User: How does a small protein grip a site made of exposed strands and glycine-containing loops, where greasy side chains lie among polar groups? The target is an ABC transporter permease from Gammaproteobacteria, possibly just one domain of it.

Target sequence: LGMVPHATISAAQPLDDWQTVANAALRHREVVGAAPFAGLQGMLSYKGNMLPVLVNGIDPQEERKVSIVGEHIVQGSLDDLKPGEFGIVLGEITARRFHVNVGDKLTLIVPEATSAPGGITPRMQRFTIVALFRGGAELDNSLALIDIADAGQLLRLQPGQVPSVRLELKDLYQSPQVAAKVVKELGQG

Starting 63-residue minibinder: DYGNPLFRRGDDRVYWNVQGRFKLVINDGARVERFDSHDEFKAFAKRDPEAREVVRAMMRELD

Predicted structure:
Amino acid sequence: LGMVPHATISAAQPLDDWQTVANAALRHREVVGAAPFAGLQGMLSYKGNMLPVLVNGIDPQEERKVSIVGEHIVQGSLDDLKPGEFGIVLGEITARRFHVNVGDKLTLIVPEATSAPGGITPRMQRFTIVALFRGGAELDNSLALIDIADAGQLLRLQPGQVPSVRLELKDLYQSPQVAAKVVKELGQG
Amino acid sequence: DYGNPLFRRGDDRVYWNVQGRFKLVINDGARVERFDSHDEFKAFAKRDPEAREVVRAMMRELD
């Protein structure tokens, strides 16, 4: 649950200043954390093996405000995700399925997203494994993490832009209502 | 269901979804094969020459 976002705030255009959005959200009693976030769906490929993967673009310094993933790292560190270096954090089971470890390289294939210009060739990017996490009831083993700036490159965003802000809420059942309130407040302010 | 194809070449396409399922379309739909996992897809491609050729073409895109 800590790895699944409680709510996400996004706009029709990428956000130039995610901190303003995060600060507005944090004024609400229901919001206990906020961090920049990009969600991608893709396929990992290594030596003829392919596995679908959900990829979160995250800021290593902010992620603990909205996620418990840092508490589950078993090798390496989230801090080894650096802008422009294309590091990736994998679940331990995913790494085992590919027979790879920290330091190995594999390919992330990102299909044409509905928001991308109409190209028919998927984007392919080589990533270096920088850390592994152990999954379980609270953390999906099929998840992967990359630096938010690298996610932005795959999404064809301008430097510094992010697609969204991820929120951690006190009450999971109120996620849509709280996100809607924050979006409305920002439109007024 | 399935979004945009993961791979497309000529009349052949490979799709996937968030549940980890795959769909292989050969000759613009003359053959359609569905798999509940990558392991099923890979095993099928080892046994089926047309599927194998599509997978080989897809893997060449990684180089």

Expert: It has to bury nonpolar surface without stranding polar groups that water would otherwise satisfy. Every structure and binding outcome here comes from computation rather than experiment. Each round is compared with the template, the best design so far, and the starting template has no reliably predicted pose.

User: Does changing the binder's tryptophan 16 to tyrosine impair binding?

Expert: No, predicted binding is left about as it was. A smaller aromatic on the second strand still yields no dependable pose, so the template stays.

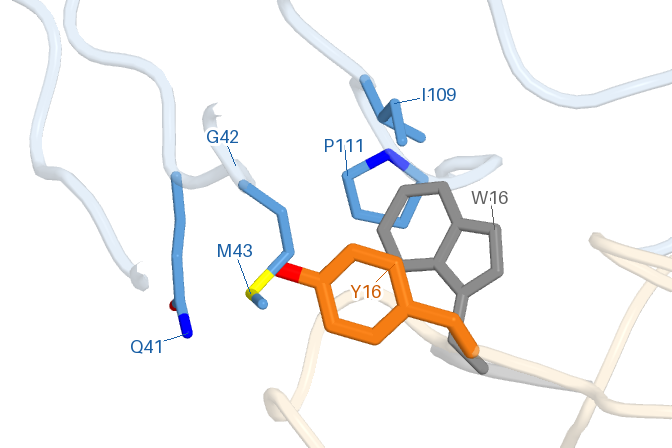
Tryptophan 16 to tyrosine, the old binder laid onto the new pose, with the old side chain gray, the new one orange and target residues, including Gln41, Met43 and Pro111, blue. The close-ups each come from a single predicted structure, whose polar contacts are dashed; a bond that most other predictions lack is treated as absent in the text.

User: Does valine 18 to isoleucine strengthen or weaken the complex?

Expert: Neither, in the prediction. This loop residue gains a carbon, but the binder's placement remains uncertain, and valine stays.

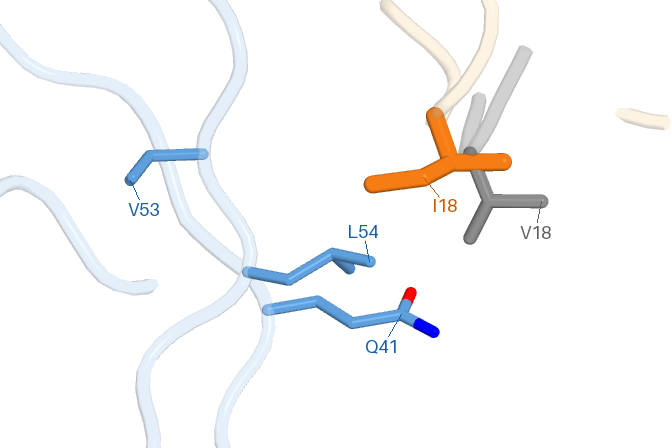
Valine 18 to isoleucine, with target Gln41, Val53 and Leu54.

User: Should methionine 59 to phenylalanine go into affinity maturation?

Expert: It is optional, as predicted binding seems unaffected. Neither the flexible chain nor the rigid ring on the second helix gives a trustworthy pose. The template keeps methionine.

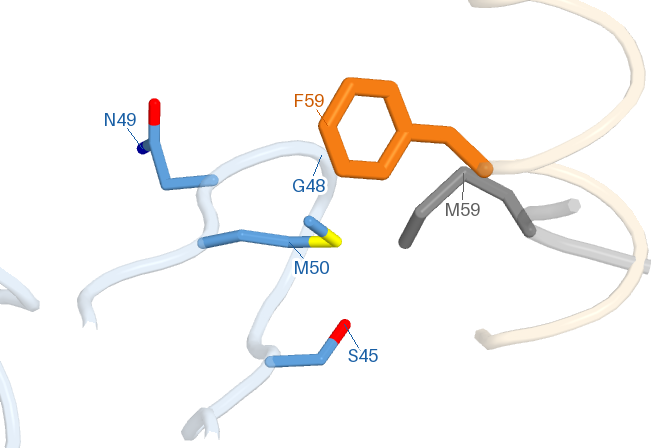
Methionine 59 to phenylalanine, with target Gly48, Asn49 and Met50.

User: What would you expect histidine 38 to phenylalanine to do to binding strength?

Expert: Probably nothing, by the prediction. The variant does adopt a pose, with this first-helix ring against target Met43, Met50 and Pro52, but it fares no better overall and is not kept.

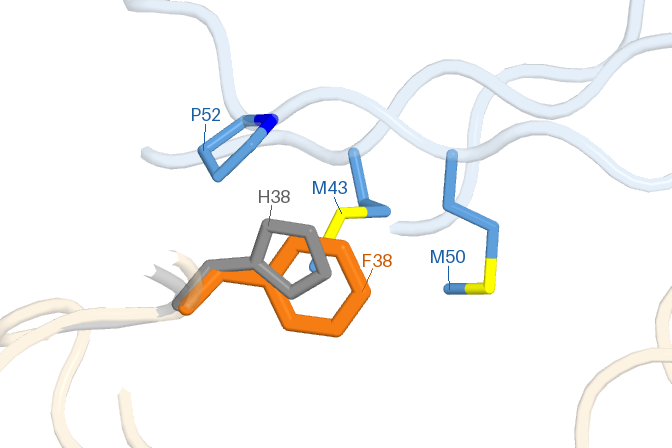
Histidine 38 to phenylalanine, the old binder laid onto the new pose, with target Met43, Met50 and Pro52.

User: True or false: the histidine 38 to tryptophan variant binds less tightly than the template.

Expert: False; it is predicted to bind more tightly. Where the histidine design had no settled position, Trp38 hydrogen-bonds to the backbone of target Gly48 and rests on Asn49 and Met50. The indole probably suits this spot by offering both a hydrogen-bond donor, which phenylalanine lacks, and a broader face than histidine. This becomes the template.

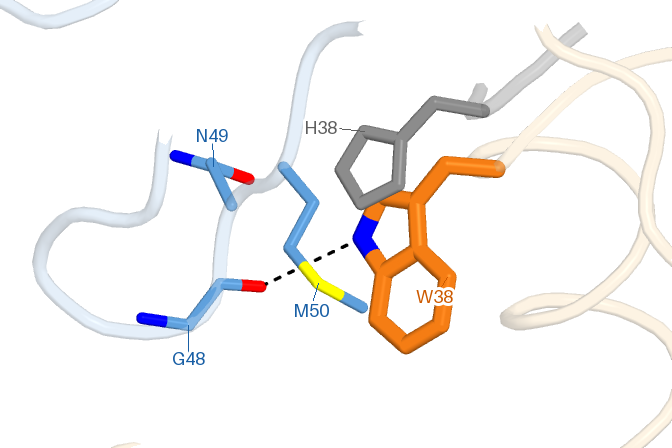
Histidine 38 to tryptophan, with target Gly48, Asn49 and Met50.

User: Does asparagine 4 to glycine impair binding?

Expert: No, modelled binding is left intact. On the first strand, Asn4 hydrogen-bonds to the backbone of target Glu112 and leans on Ile120, whereas glycine only grazes Glu112 and Thr114. Those contacts apparently contribute little here. The template retains asparagine.

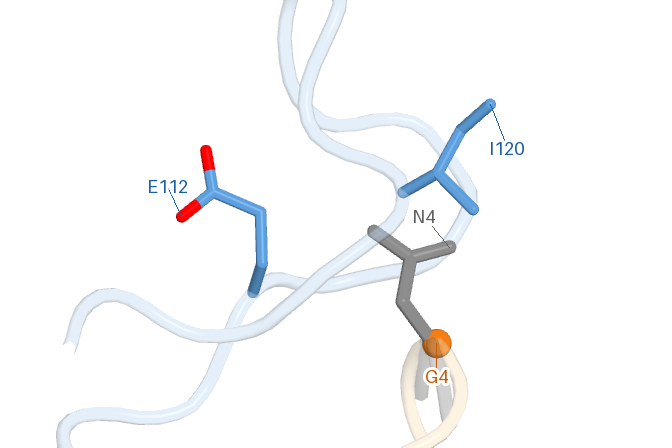
Asparagine 4 to glycine, the old binder laid onto the new pose, with target Glu112 and Ile120.

User: Does phenylalanine 22 to lysine strengthen or weaken the complex?

Expert: It weakens the predicted complex greatly. Phe22, on the third strand, lies against target Met43 and Met50, and with lysine the binder has no reliable pose. Methionines pack well on aromatic rings and would offer a buried charge no compensation, which may explain the loss. Phenylalanine stays.

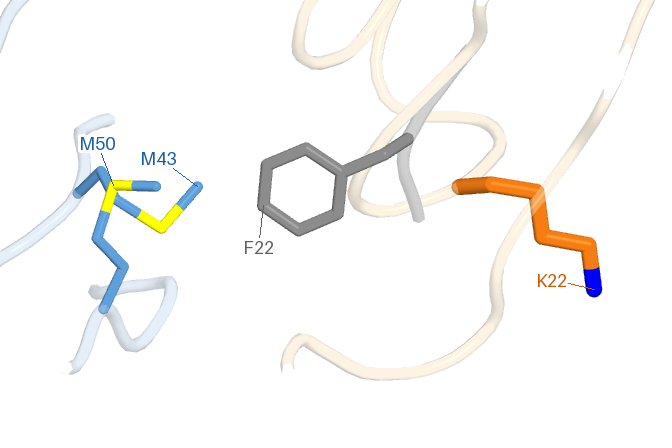
Phenylalanine 22 to lysine, the variant laid onto the earlier design's pose, with target Met43 and Met50.

User: Should proline 5 to isoleucine go into affinity maturation?

Expert: Yes, it seems to boost predicted binding, and it enters the template. Pro5 has no consistent target contact, while Ile5 meets target Ile120, and the binder's Asn4 now reaches target Pro111. Besides adding nonpolar surface, isoleucine may regularize the first strand, since it favors extended backbone and has the amide hydrogen that proline lacks.

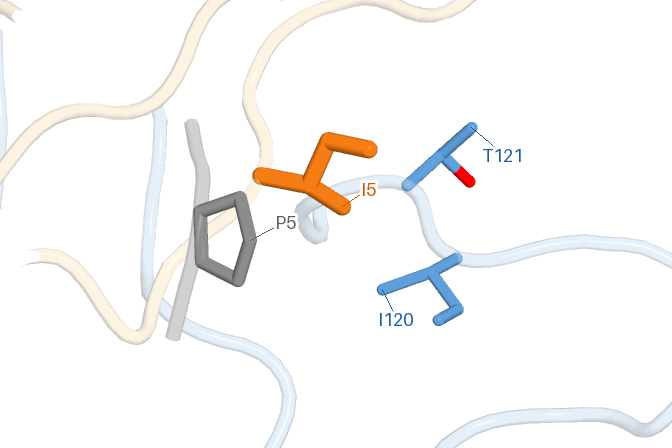
Proline 5 to isoleucine, with target Ile120 and Thr121.

User: What would you expect from valine 18 to isoleucine together with leucine 62 to isoleucine?

Expert: Probably stronger binding, according to the model, and both are carried forward. Ile18 keeps valine's contact with target Gln41 and adds Leu54. On the second helix, Ile62 keeps leucine's contacts with target Met50 and Met124 and adds Ile109. Elsewhere in the binder, Asn4 gains a hydrogen bond to target Gln41 and Trp16 settles against that same residue, while Phe22 leaves target Met50. Fuller nonpolar packing is a plausible cause, but this round cannot divide the credit.

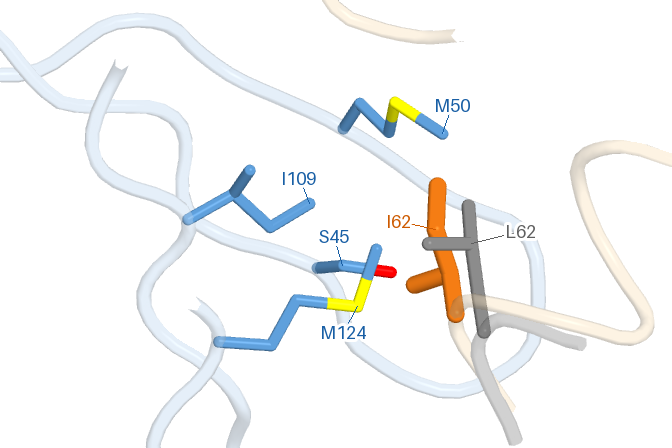
Leucine 62 to isoleucine, with target Met50, Ile109 and Met124.

User: True or false: the arginine 8 to methionine variant binds less tightly than the template.

Expert: False; predicted binding is roughly equal. Arg8, on the first strand, just brushes target Gly118. Methionine packs against target Ile120, but that brings no clear gain and is not adopted.

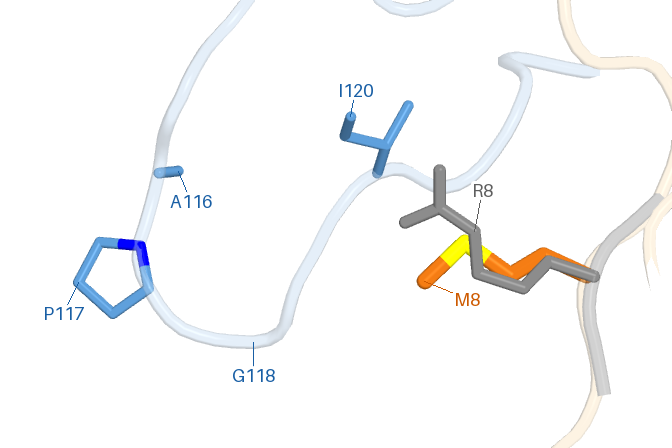
Arginine 8 to methionine, with target Gly118 and Ile120.

User: Does arginine 8 to isoleucine impair binding?

Expert: No, it improves predicted binding and joins the template. Isoleucine trades arginine's glancing touch on target Gly118 for packing on Ile120. Methionine reaches the same partner, so that contact alone cannot explain the gain. A stiffer, beta-branched side chain may steady the strand and cost less to immobilize.

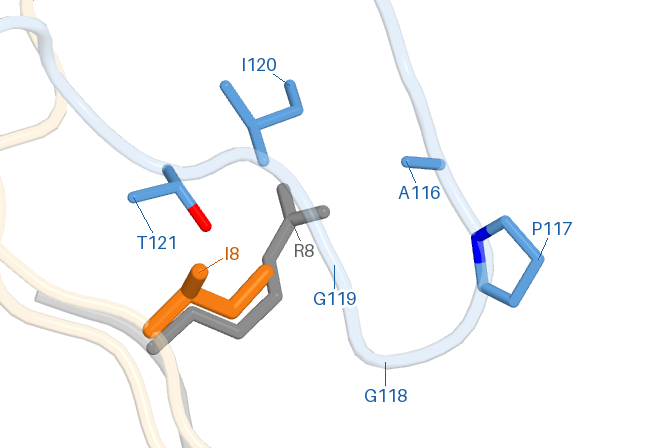
Arginine 8 to isoleucine, with the target loop from Ala116 to Thr121.

User: Does lysine 23 to alanine strengthen or weaken the complex?

Expert: It strengthens the modelled complex, so the template takes alanine. Neither residue at this third-strand position touches the target consistently, and the contacts leave the gain unexplained.

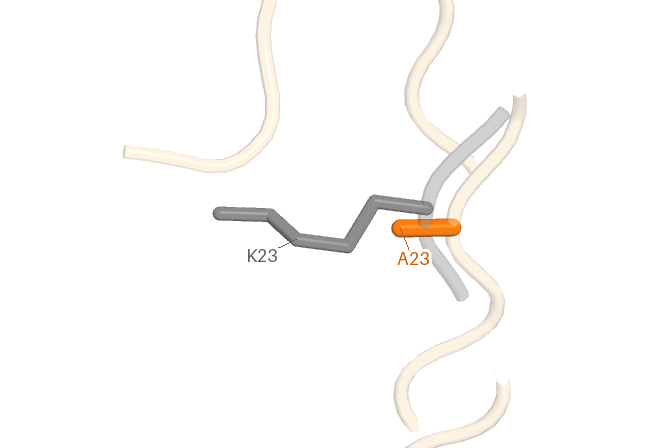
Lysine 23 to alanine, with no target residue close enough to be drawn.

User: Should leucine 6 to glycine go into affinity maturation?

Expert: No, it seems to undermine predicted binding severely. From the first strand, Leu6 packs against target Met50 and Ile109, while glycine scarcely reaches Ile109 and Pro122. The binder's Trp16 also loses target Gln41 and Pro52, and its Ile18 loses Gln41, though its Ile62 picks up Met50. Removing the side chain probably leaves a hollow and loosens the strand, unsettling the wider interface.

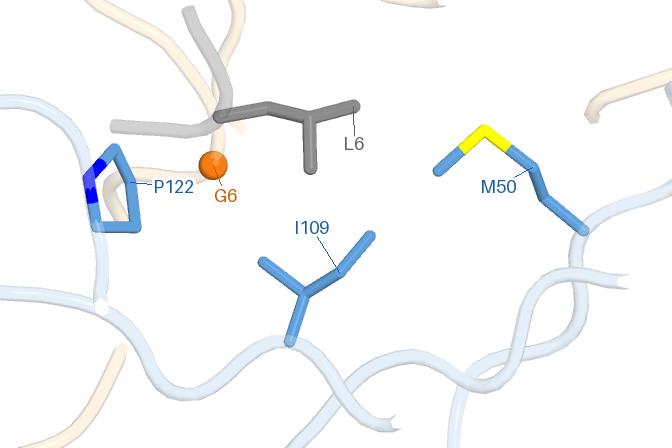
Leucine 6 to glycine, with target Met50, Ile109 and Pro122.

User: What would you expect isoleucine 18 to leucine to do?

Expert: Probably weaken binding, and by a large margin in the prediction. Ile18 touches target Gln41, Val53 and Leu54 in this template, and leucine misses Val53. That is a small change for so large a drop, so branching near the backbone may also help shape the binder's loop. Isoleucine stays.

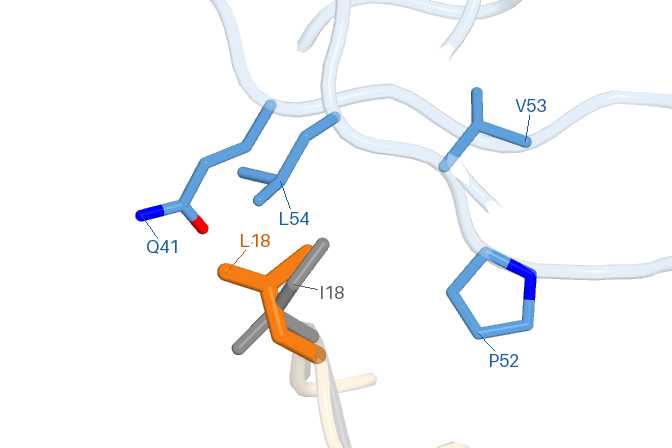
Isoleucine 18 to leucine, with target Gln41, Val53 and Leu54.

User: True or false: changing isoleucine 62 back to leucine gives looser binding than the template.

Expert: True, it is predicted to bind less tightly. Leucine keeps isoleucine's contacts with target Ile109 and Met124 and even adds Met50, but the binder's Lys42 loses its hydrogen bond to target Asn49. Leucine may seat the helices slightly differently. This reversal supports a contribution from Ile62 in the earlier paired substitution, and Ile62 remains.

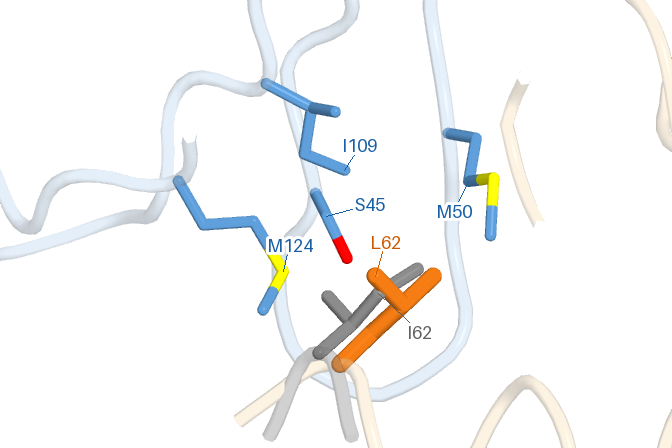
Isoleucine 62 to leucine, with target Met50, Ile109 and Met124.

User: Does leucine 6 to isoleucine impair binding?

Expert: Yes, predicted binding is impaired, though less than with glycine. Both isomers pack on target Met50 and Ile109, and the binder's Phe22 regains Met50, so the contacts do not explain the decline. Leucine, which branches farther from the backbone, may fill the space better, and it stays.

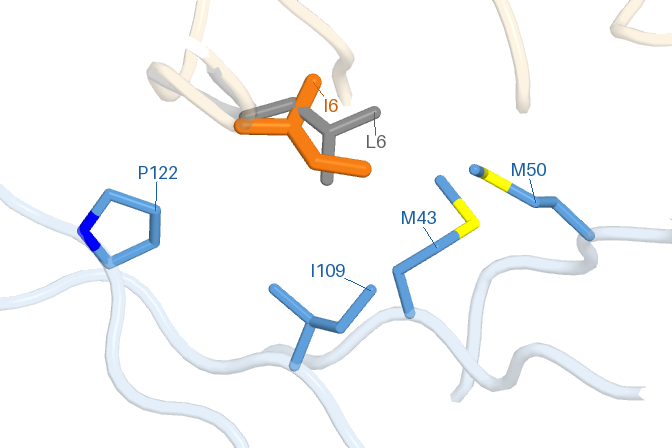
Leucine 6 to isoleucine, with target Met43, Met50, Ile109 and Pro122.

User: Does lysine 42 to arginine strengthen or weaken the complex?

Expert: Neither, as modelled. Arginine on the first helix preserves lysine's hydrogen bond to target Asn49 and adds another to the backbone of Gly48. Competition from water may cancel the benefit. The template keeps lysine.

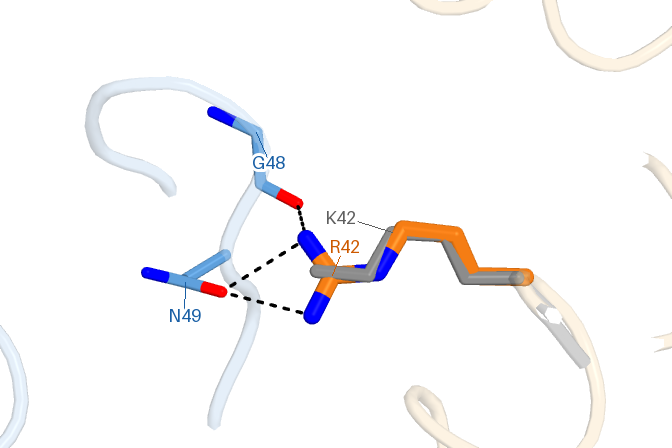
Lysine 42 to arginine, with target Gly48 and Asn49.

User: Which design is best overall?

Expert: It is the template carrying Ile5, Ile8, Ile18, Ala23, Trp38 and Ile62. Its predicted binding is far better than the start's, and its interface is modelled with confidence.

Final sequence: DYGNILFIRGDDRVYWNIQGRFALVINDGARVERFDSWDEFKAFAKRDPEAREVVRAMMREID

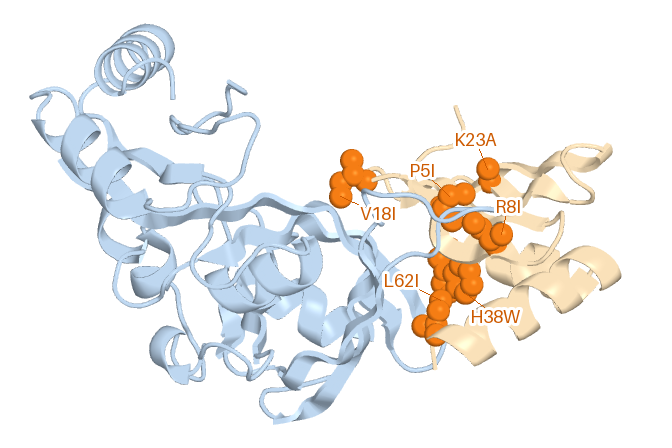
The final complex, with the target pale blue, the binder pale orange and the side chains that differ from the start as orange spheres.

User: What does this target want from a binder?

Expert: The predictions favor closely fitted nonpolar side chains across its strands. The binder's Leu6 covers target Met50 and Ile109, Ile62 meets Ile109 and Met124, Ile18 lies on Gln41, Val53 and Leu54, and Phe22 sits on Met43. Along the target's loop, they favor beta-branched residues, with binder Ile5 finally resting on Pro122 and Ile8 on Gly119 and Ile120. At binder position 38, they favor tryptophan, which both packs and hydrogen-bonds beside target Gly48.

The binder's Trp16 spans target Gln41 to Met43, Pro52 and Pro111, and its Met59 touches Gly48 and Met50, but both were varied only before a pose emerged, so their preferences remain open. Binder Asn4 and Lys42 hydrogen-bond to target Gln41 and Asn49, respectively, with arginine serving equally at 42. Alanine is favored over lysine at 23 for no evident reason.

The predictions argue against lysine at binder position 22, glycine at 6, and treating leucine and isoleucine as interchangeable. Position 6 prefers leucine, while 18 and 62 prefer isoleucine, and an added contact does not by itself mean better predicted binding.